# Side-chain replacements in a nanobody against a bacterial DUF4258 domain-containing protein

The target is a bacterial DUF4258 domain-containing protein.

Target sequence: MDIKKLRIAVKKENIEWRKHVFQRMLERNIDRADVKTVIMEGEMIENYEDDKLFPSALFFKVVNIRPLHTVVAFDKKQNKAYIITAYEPNLEMFESDYKTRKKK

Starting nanobody, numbered sequentially along the chain: QVQLVESGGGLVQPGGSLRLSCAASRSISSFVDMGWYRQAPGKERESVASHDSDGSTWYADSVKGRFTISRDNAKNTVYLQMNSLKPEDTAVYYCTTRSDDGGERSWGQGTQVTVSS

In silico complex, binder last:
């Protein structure tokens, strides 16, 4: 994932917000601003280069004392970000750092 | 955790058709996407087709016009209709999905498709 180009696209508001993700954000009380903050200031903790339609990545940041994850895909030809999902990581799936996946 | 079970693979002649099924242990309406990957011997796994939560589909160029992905939410099942099969389509086909609350992909065990005379 080219993080610099992704962040330029997000800053320019070249973002696709899919209906499914808006429904989950509403249920989870996560704002668009929270998602943008996670992408712009957070850490890329997993990289999914093989994802289609476009490569995607998982970003992490604590925003207003909440640990937040965002999965974002990036179309490098159109410089467009696609928000795939956003959620608070739970400790059944992640270690206490909220960045490391628990193994089974 | 979601369990994915593929079926419908087999041996078929060039030009033939197969329909793959992937049954999920949970409602497929809660997944960000569902799709099919394949892996031929000695090659890396490659994406074949996907169906996202907003109804958009994607196909690899090598299968466009021949393969069709679809889903049946009532049966928690995703299908891959494969027509005009070629020897190059020979691979283990895997169903995959991404949950909307963990970012992780789940994979089925795979089903073998062999296209040969």
């Amino acid at each position: 994932m080219d993080i610099k180009k992704l962040r330029i696209a997000v800053k320019k508001e070249n973002i696709e917000w899919r209906k499914h993700v808006f429904q989950r954000m509403l249920e989870r009380n996560i704002d668009r601003a929270d998602v943008k903050t996670v992408i712009m200031e957070g850490e890329m903790i997993e990289n999914y280069e093989d994802d289609k339609l476009f490569p995607s990545a998982l970003f992490f940041k604590v925003v207003n004392i909440r640990p937040l994850h965002t999965v974002v895909a990036f179309d490098k030809k159109q410089n467009k970000a696609y928000i795939i999902t956003a959620y608070e990581p739970n400790l059944e799936m992640f270690e206490s750092d909220y960045k490391t996946r628990k193994k089974k | 955790q979601v369990q994915l079970v593929e079926s419908g693979g087999g041996l078929v002649q060039p030009g033939g058709s197969l329909r793959l099924s992937c049954a999920a242990s949970r409602s497929i309406s809660s997944f960000v996407d569902m799709g099919w990957y394949r892996q031929a011997p000695g090659k890396e796994r490659e994406s074949v087709a996907s169906h996202d939560s907003d109804g958009s589909t994607w196909y690899a160029d090598s299968v466009k016009g021949r393969f069709t992905i679809s889903r049946d939410n009532a049966k928690n099942t995703v299908y891959l209709q494969m027509n005009s099969l070629k020897p190059e389509d020979t691979a283990v086909y895997y169903c995959t999905t991404r949950s909307d609350d963990g970012g992780e992909r789940s994979w089925g065990q795979g089903t073998q498709v062999t296209v040969s005379s």

Every structure and effect described here is a prediction, and none rests on binding measurements.

## W58V

W58V, in CDR2, is predicted to leave binding essentially unchanged. The tryptophan rests against target L53, and valine keeps that contact, suggesting that a smaller hydrophobic group can serve here. The starting nanobody remains the working design.

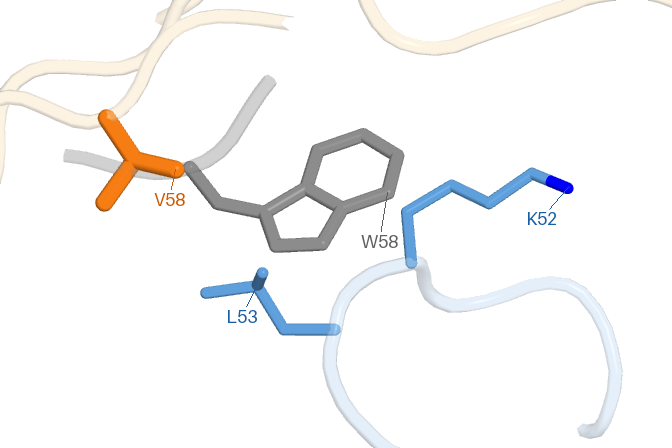
W58V beside target K52 and L53, with the old side chain in gray, the new one in orange and target residues in blue. The close-ups each come from a single predicted structure, whose polar contacts are dashed; the text counts only contacts that most of the models share.

## S30P/S53G/D101W

S30P/S53G/D101W is predicted to diminish binding sharply and is not kept. In the working design, S53 of CDR2 lies against target H20, S30 of CDR1 only grazes target R24, and D101 of CDR3 skirts target R28, Y87 and M93. The variant cannot be placed reliably on the target. Proline restricts the backbone, glycine loosens it and tryptophan adds bulk, so any of the three could disturb a loop.

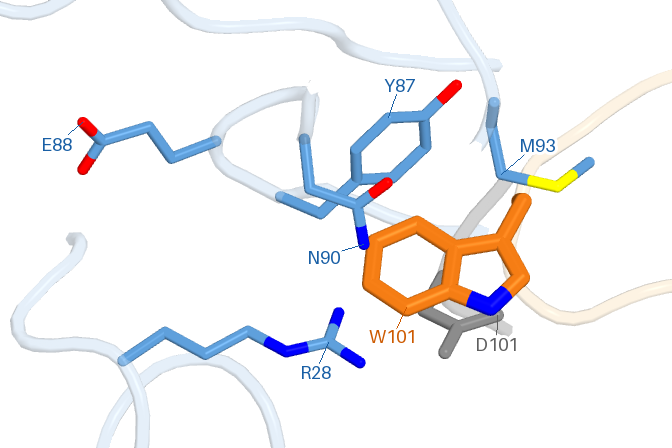
D101W with target R28, Y87, E88, N90 and M93.

## V32L/D52T/G103N

Predicted binding holds about level with V32L/D52T/G103N, and the working design stands. In CDR1, leucine extends the valine's contact with target I84 to T85. In CDR3, asparagine fills space that glycine left open, meeting target Y48 and V71 and hydrogen-bonding to Y48 and, through its backbone, to R101. In CDR2, however, threonine gives up the salt bridge from binder D52 to target R18, and binder D54 loses its hydrogen bonds to the target backbone. Gains and losses may cancel.

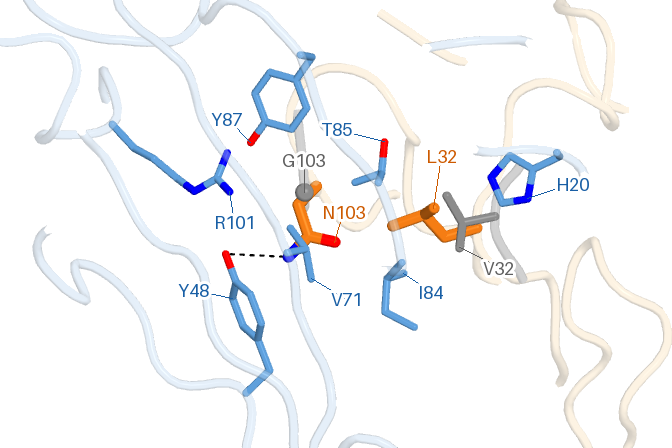
G103N and V32L among target H20, Y48, V71, I84, T85, Y87 and R101.

## F31Y/D100L/G102L

F31Y/D100L/G102L is predicted to diminish binding greatly and is discarded. F31 of CDR1 hardly reaches target H20, but D100 of CDR3 hydrogen-bonds to it, forms salt bridges with target R24 and R28, and bonds through its backbone to R28 and T85. The backbone of binder G102 engages target Y87 and R101. No dependable complex emerges for the variant. Placing uncharged leucine against the arginines is a plausible cause, although it is not tested alone.

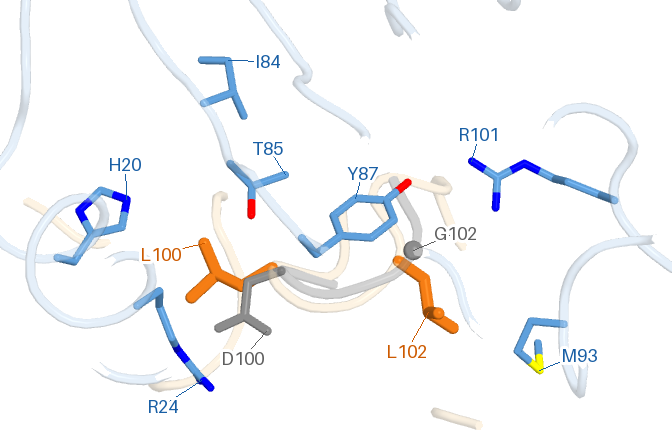
D100L and G102L near target H20, R24, I84, T85, Y87, M93 and R101.

## V32E/D100G

A large drop in predicted binding follows V32E/D100G, which is also set aside. The binding geometry becomes uncertain, leaving only the old contacts as a guide. Glutamate puts a charge where binder V32 meets the hydrophobic target I84, while glycine removes the carboxylate that pairs with target R24 and R28. Either could be costly.

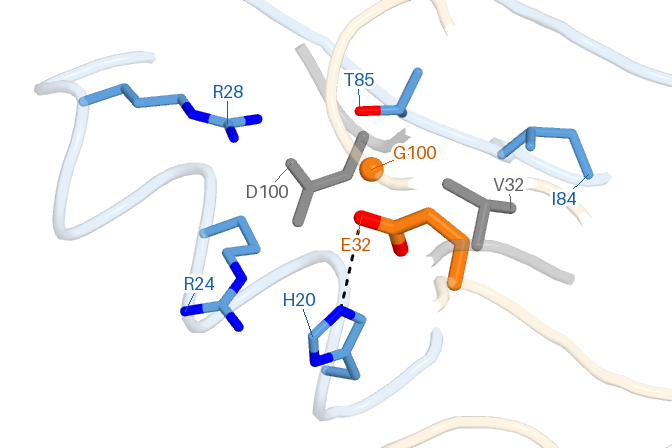
D100G and V32E with target H20, R24, R28, I84 and T85.

## D100H/G102T/R105T

D100H/G102T/R105T, all in CDR3, is predicted to diminish binding severely and is not retained. The variant finds no well-defined position on the target. Histidine lacks the negative charge that suits target R24 and R28, and threonine cannot replace the salt bridge from binder R105 to target D51. The other threonine adds a branched side chain where the binder's backbone meets target Y87 and R101.

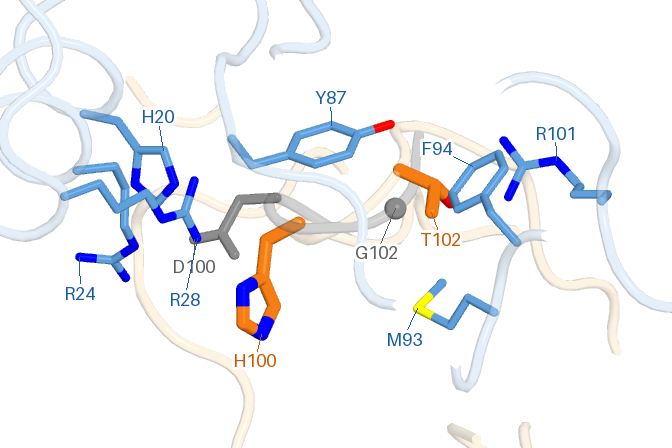
D100H and G102T, laid onto the earlier design's pose, near target H20, R24, R28, Y87, M93 and R101.

## V32L/W58Q/D101F

V32L/W58Q/D101F is predicted to diminish binding, so the working design is unchanged. The former contacts of binder V32 with target I84 and binder W58 with target L53 cannot be followed, because the variant's placement is unreliable. V32L has already appeared in a neutral combination, which casts some suspicion on the polar glutamine or on the phenylalanine replacing the lightly engaged D101.

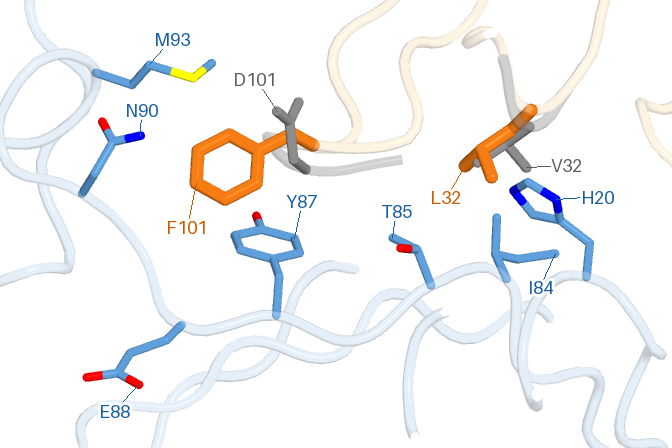
D101F and V32L with target H20, I84, T85, Y87, E88, N90 and M93.

## D54A/R98N/G103H

With D54A/R98N/G103H, predicted binding falls steeply, and the design is dropped. D54 of CDR2 lies against target R18 and hydrogen-bonds to the backbone of K19 and H20, while R98 of CDR3 forms a salt bridge with target D51. The replacements remove both charges and put a ring at the barely engaged binder position 103. Without a credible model of the complex, their contributions cannot be separated.

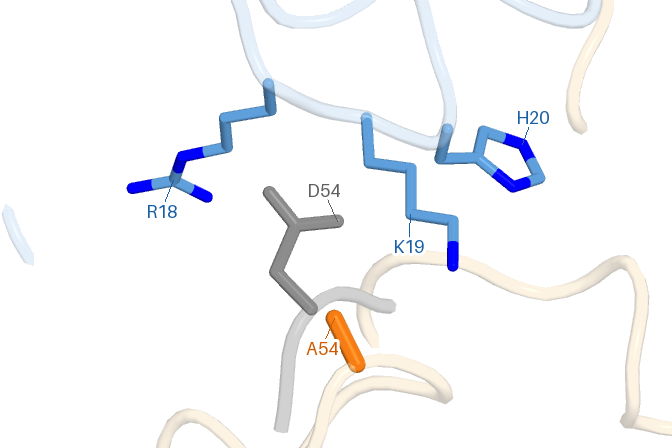
D54A, laid onto the earlier design's pose, beside target R18, K19 and H20.

## S30T/D100T/D101A

S30T/D100T/D101A is predicted to diminish binding strongly, yields no trustworthy complex and is not carried forward. Binder S30 and D101 make only marginal contacts, so losing the salt bridges from D100 to target R24 and R28 is the likeliest explanation. Threonine can hydrogen-bond, but it offers no countercharge.

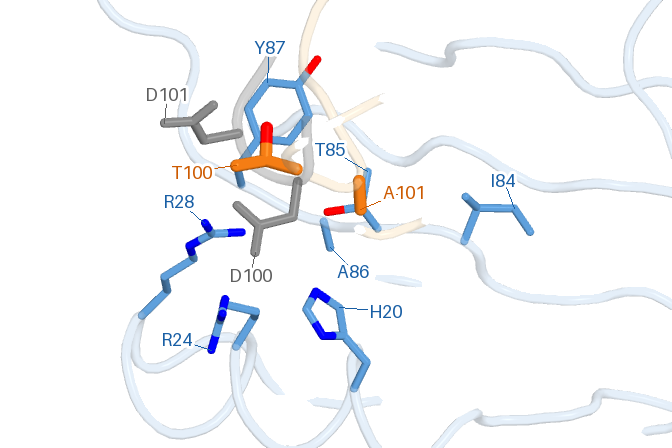
D100T and D101A, laid onto the earlier design's pose, near target H20, R24, R28, I84, T85 and Y87.

## D54E

D54E is predicted to boost binding greatly and becomes the working design. Glutamate keeps the aspartate's contact with target R18 and its hydrogen bonds to the backbone of K19 and H20, and now also rests against K19. The extra methylene probably lets the carboxylate settle more comfortably at this helix start, where exposed backbone amides suit a negative charge.

The gain comes despite some costs. Binder D33 moves near the like-charged target D51, binder G102 loses its bond to target Y87, and binder E104 loses its salt bridge to target R101.

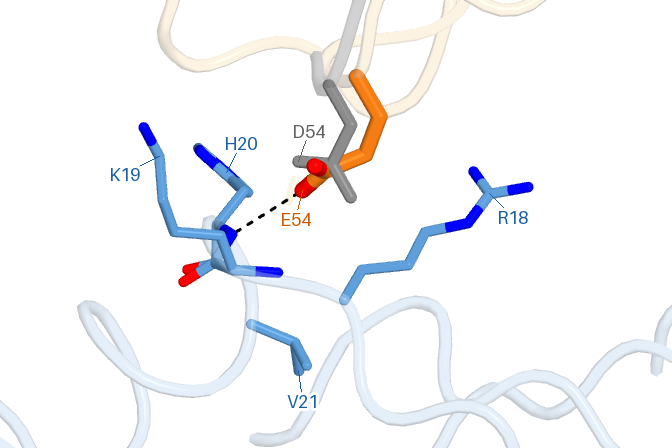
D54E beside target R18, K19, H20 and V21.

## D100S

D100S alone is predicted to diminish binding sharply and is rejected. Serine preserves the backbone bonds to target R28 and T85 and adds a side-chain hydrogen bond to R28. It loses the salt bridges to R24 and R28 and the hydrogen bond to H20, and restored contacts at binder G102 and E104 do not compensate. This isolated replacement supports the inference that the site needs a carboxylate.

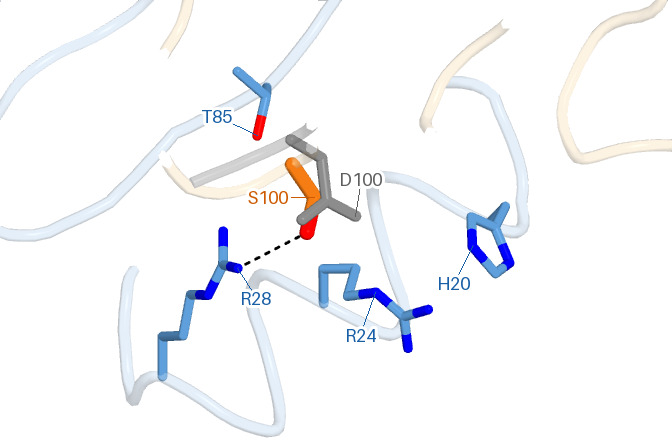
D100S with target H20, R24, R28 and T85.

## E54D/G102L

E54D/G102L is predicted to diminish binding and is not adopted. The restored aspartate scarcely reaches target R18 and lacks the glutamate's bonds to the backbone of K19 and H20. Leucine, meanwhile, gains contact with target M93 and a backbone bond to Y87. Given the effect of D54E alone, the reversion probably accounts for the decline, leaving the leucine's own effect unresolved.

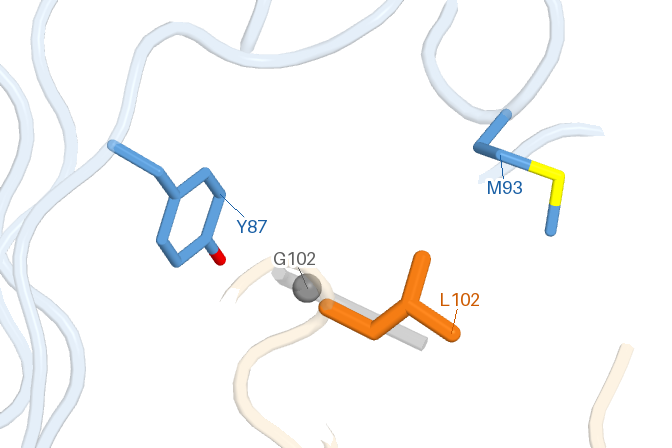
G102L beside target Y87 and M93.

## W58Y

Predicted binding is diminished by W58Y, and the tryptophan stays. In the working design it lies against both target K52 and L53, and tyrosine does the same. The contacts therefore do not explain the loss.

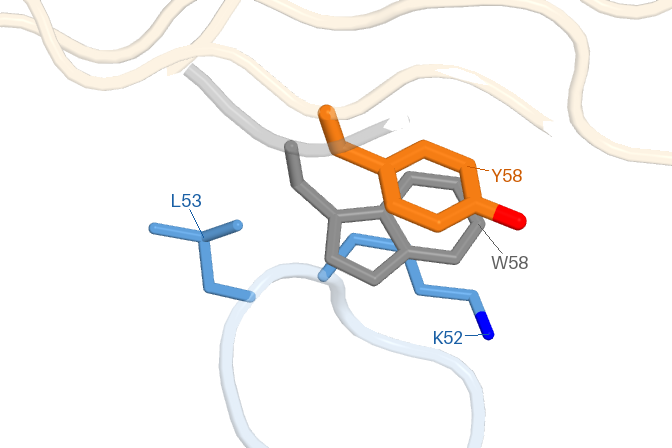
W58Y beside target K52 and L53.

## D52S/D100E/G102E

D52S/D100E/G102E is predicted to diminish binding greatly and is abandoned. Serine forfeits the salt bridge from binder D52 to target R18. Glutamate at binder position 100 still pairs with target R24 but no longer with R28, hinting that length matters as well as charge. Glutamate at position 102 picks up contact with target M93 and a backbone bond to Y87. The broken ion pairs may outweigh these additions.

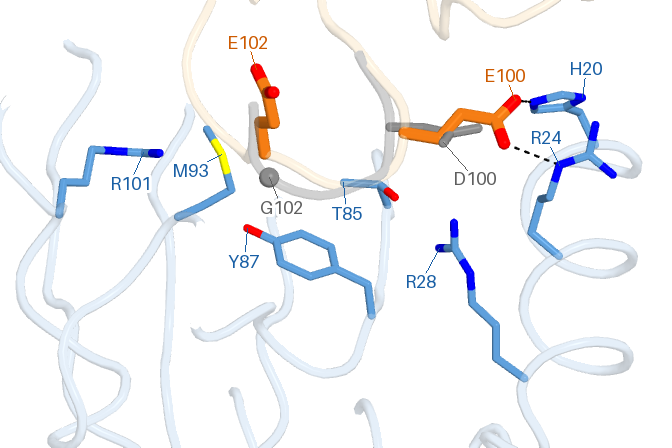
D100E and G102E among target H20, R24, R28, T85, Y87, M93 and R101.

## W58Y/G103A

W58Y/G103A is predicted to boost binding, and both replacements enter the working design. Tyrosine again covers target K52 and L53. Alanine sets a methyl group against target Y48, whereas glycine only brushed M93 and R101. In CDR2, binder E54 gains a salt bridge to target R18, and binder D52 and S56 reach target F54.

Because W58Y alone is unfavorable, the improvement points to G103A, at least alongside Y58. The methyl may both fill a gap and steady the loop.

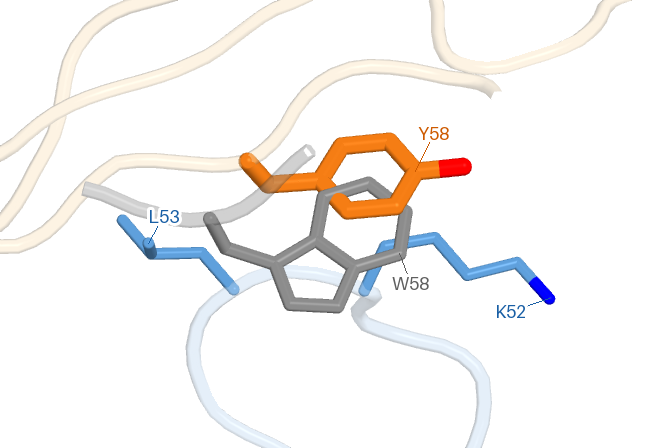
W58Y, in the design that also carries G103A, with target K52 and L53.

## D33E/G102S/E104Q

D33E/G102S/E104Q is predicted to boost binding further and becomes the working design. In CDR1, glutamate keeps the aspartate's contact with target L53, adds F54 and escapes the close approach to the negative target D51. In CDR3, serine retains the backbone bonds to target Y87 and R101 while touching M93. Glutamine, replacing a by now loosely engaged glutamate, also meets M93 and hydrogen-bonds to R101.

New backbone bonds join binder S29 to target R24 and binder A103 to target R101. Less repulsion and a closer fit could both contribute, but no single replacement can be credited.

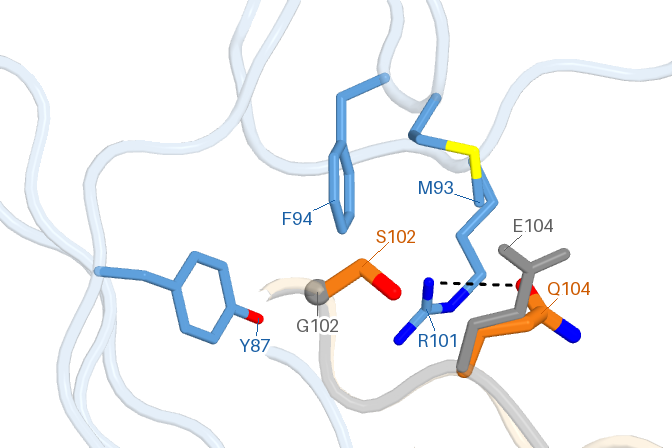
G102S and E104Q with target Y87, M93, F94 and R101.

## D101G

D101G is predicted to diminish binding and is not kept. Both aspartate and glycine make only glancing contact with target R28 and Y87, so the explanation seems indirect. Although binder D100 gains contacts, E33 loses target L53 and F54, and E54 loses its bond to the backbone of target K19. The aspartate may help hold a CDR3 shape that seats the other loops.

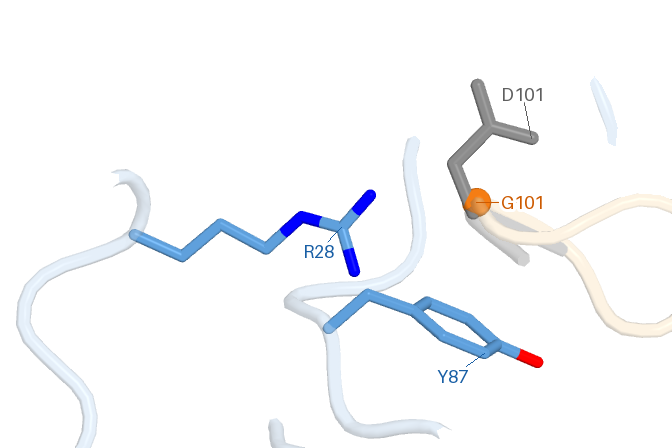
D101G beside target R28 and Y87.

## S30E/S102F

Binding is predicted to diminish with S30E/S102F, leaving the working design in place. Binder S30 sits at the fringe of target R24, and glutamate forms no lasting contact despite its complementary charge. Phenylalanine keeps the backbone bonds at binder position 102 and extends from target M93 to F94. However, binder Q104 loses M93, E33 loses target F54, and E54 loses its side-chain contact with target K19. The ring may gain surface at its neighbors' expense, though it is not tested alone.

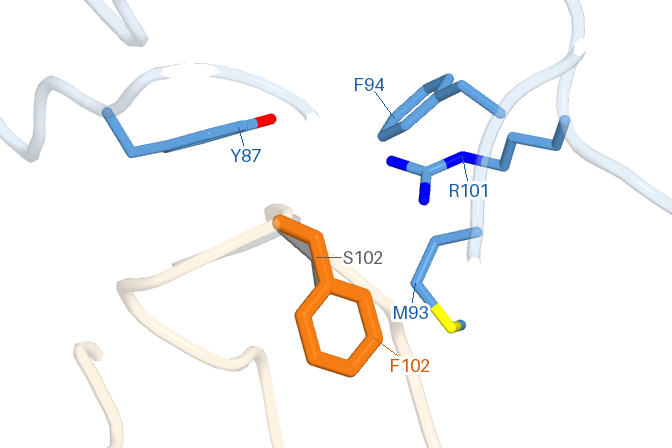
S102F with target Y87, M93, F94 and R101.

## R105P

R105P is predicted to diminish binding drastically and is rejected. Proline cannot form the arginine's salt bridge to target D51, and the variant has no reliable binding geometry. Lost charge and a constrained CDR3 backbone are both possible causes.

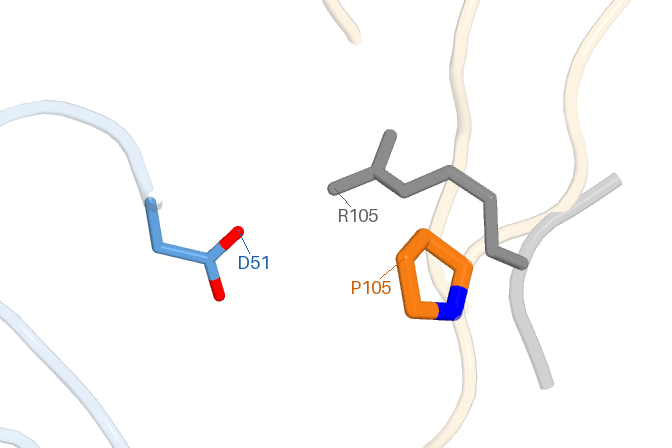
R105P beside target D51.

## The resulting design and the target's preferences

The best design carries D33E/E54D-reversed position 54, that is D54E, together with W58Y, G102S, G103A and E104Q. Its interface is modelled with confidence, and it is predicted to bind far better than the starting nanobody.

Final sequence: QVQLVESGGGLVQPGGSLRLSCAASRSISSFVEMGWYRQAPGKERESVASHDSEGSTYYADSVKGRFTISRDNAKNTVYLQMNSLKPEDTAVYYCTTRSDDSAQRSWGQGTQVTVSS

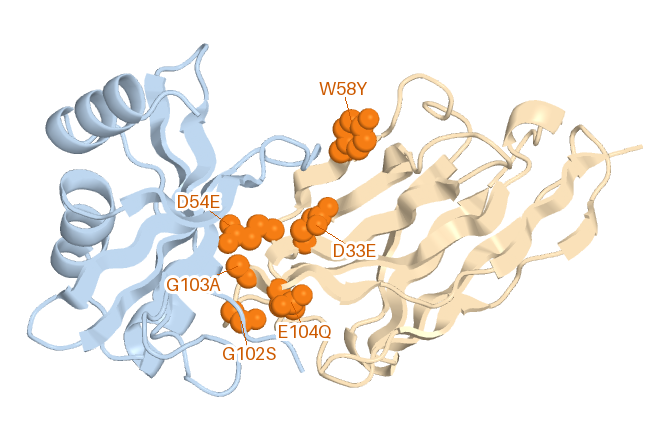
The final complex, with the target in pale blue, the binder in pale orange and side chains that differ from the start as orange spheres.

The predictions favor charges matched to the target in both sign and reach. Binder position 100 wants aspartate, which bridges target R24 and R28; every design replacing it fares far worse. Position 54 prefers glutamate, which engages target R18 and the backbone of K19 and H20. Binder D52 also pairs with R18, while binder R98 and R105 pair with target D51, although D52 and R98 are changed only in combinations.

Around these anchors, the predictions favor modest side chains in CDR3: alanine at 103 against target Y48, and serine at 102 with glutamine at 104 by target M93 and R101, the last two introduced together with E33. Binder V32 and Y58 supply hydrophobic contact with target I84 and with K52 and L53, respectively, though tyrosine succeeds only alongside A103.

The predictions argue against neutralizing position 100, shortening E54, or placing glycine at 101 or proline at 105. Large residues at 101 and 102 appear only in unfavorable combinations and warrant caution, even where they add contact with the target.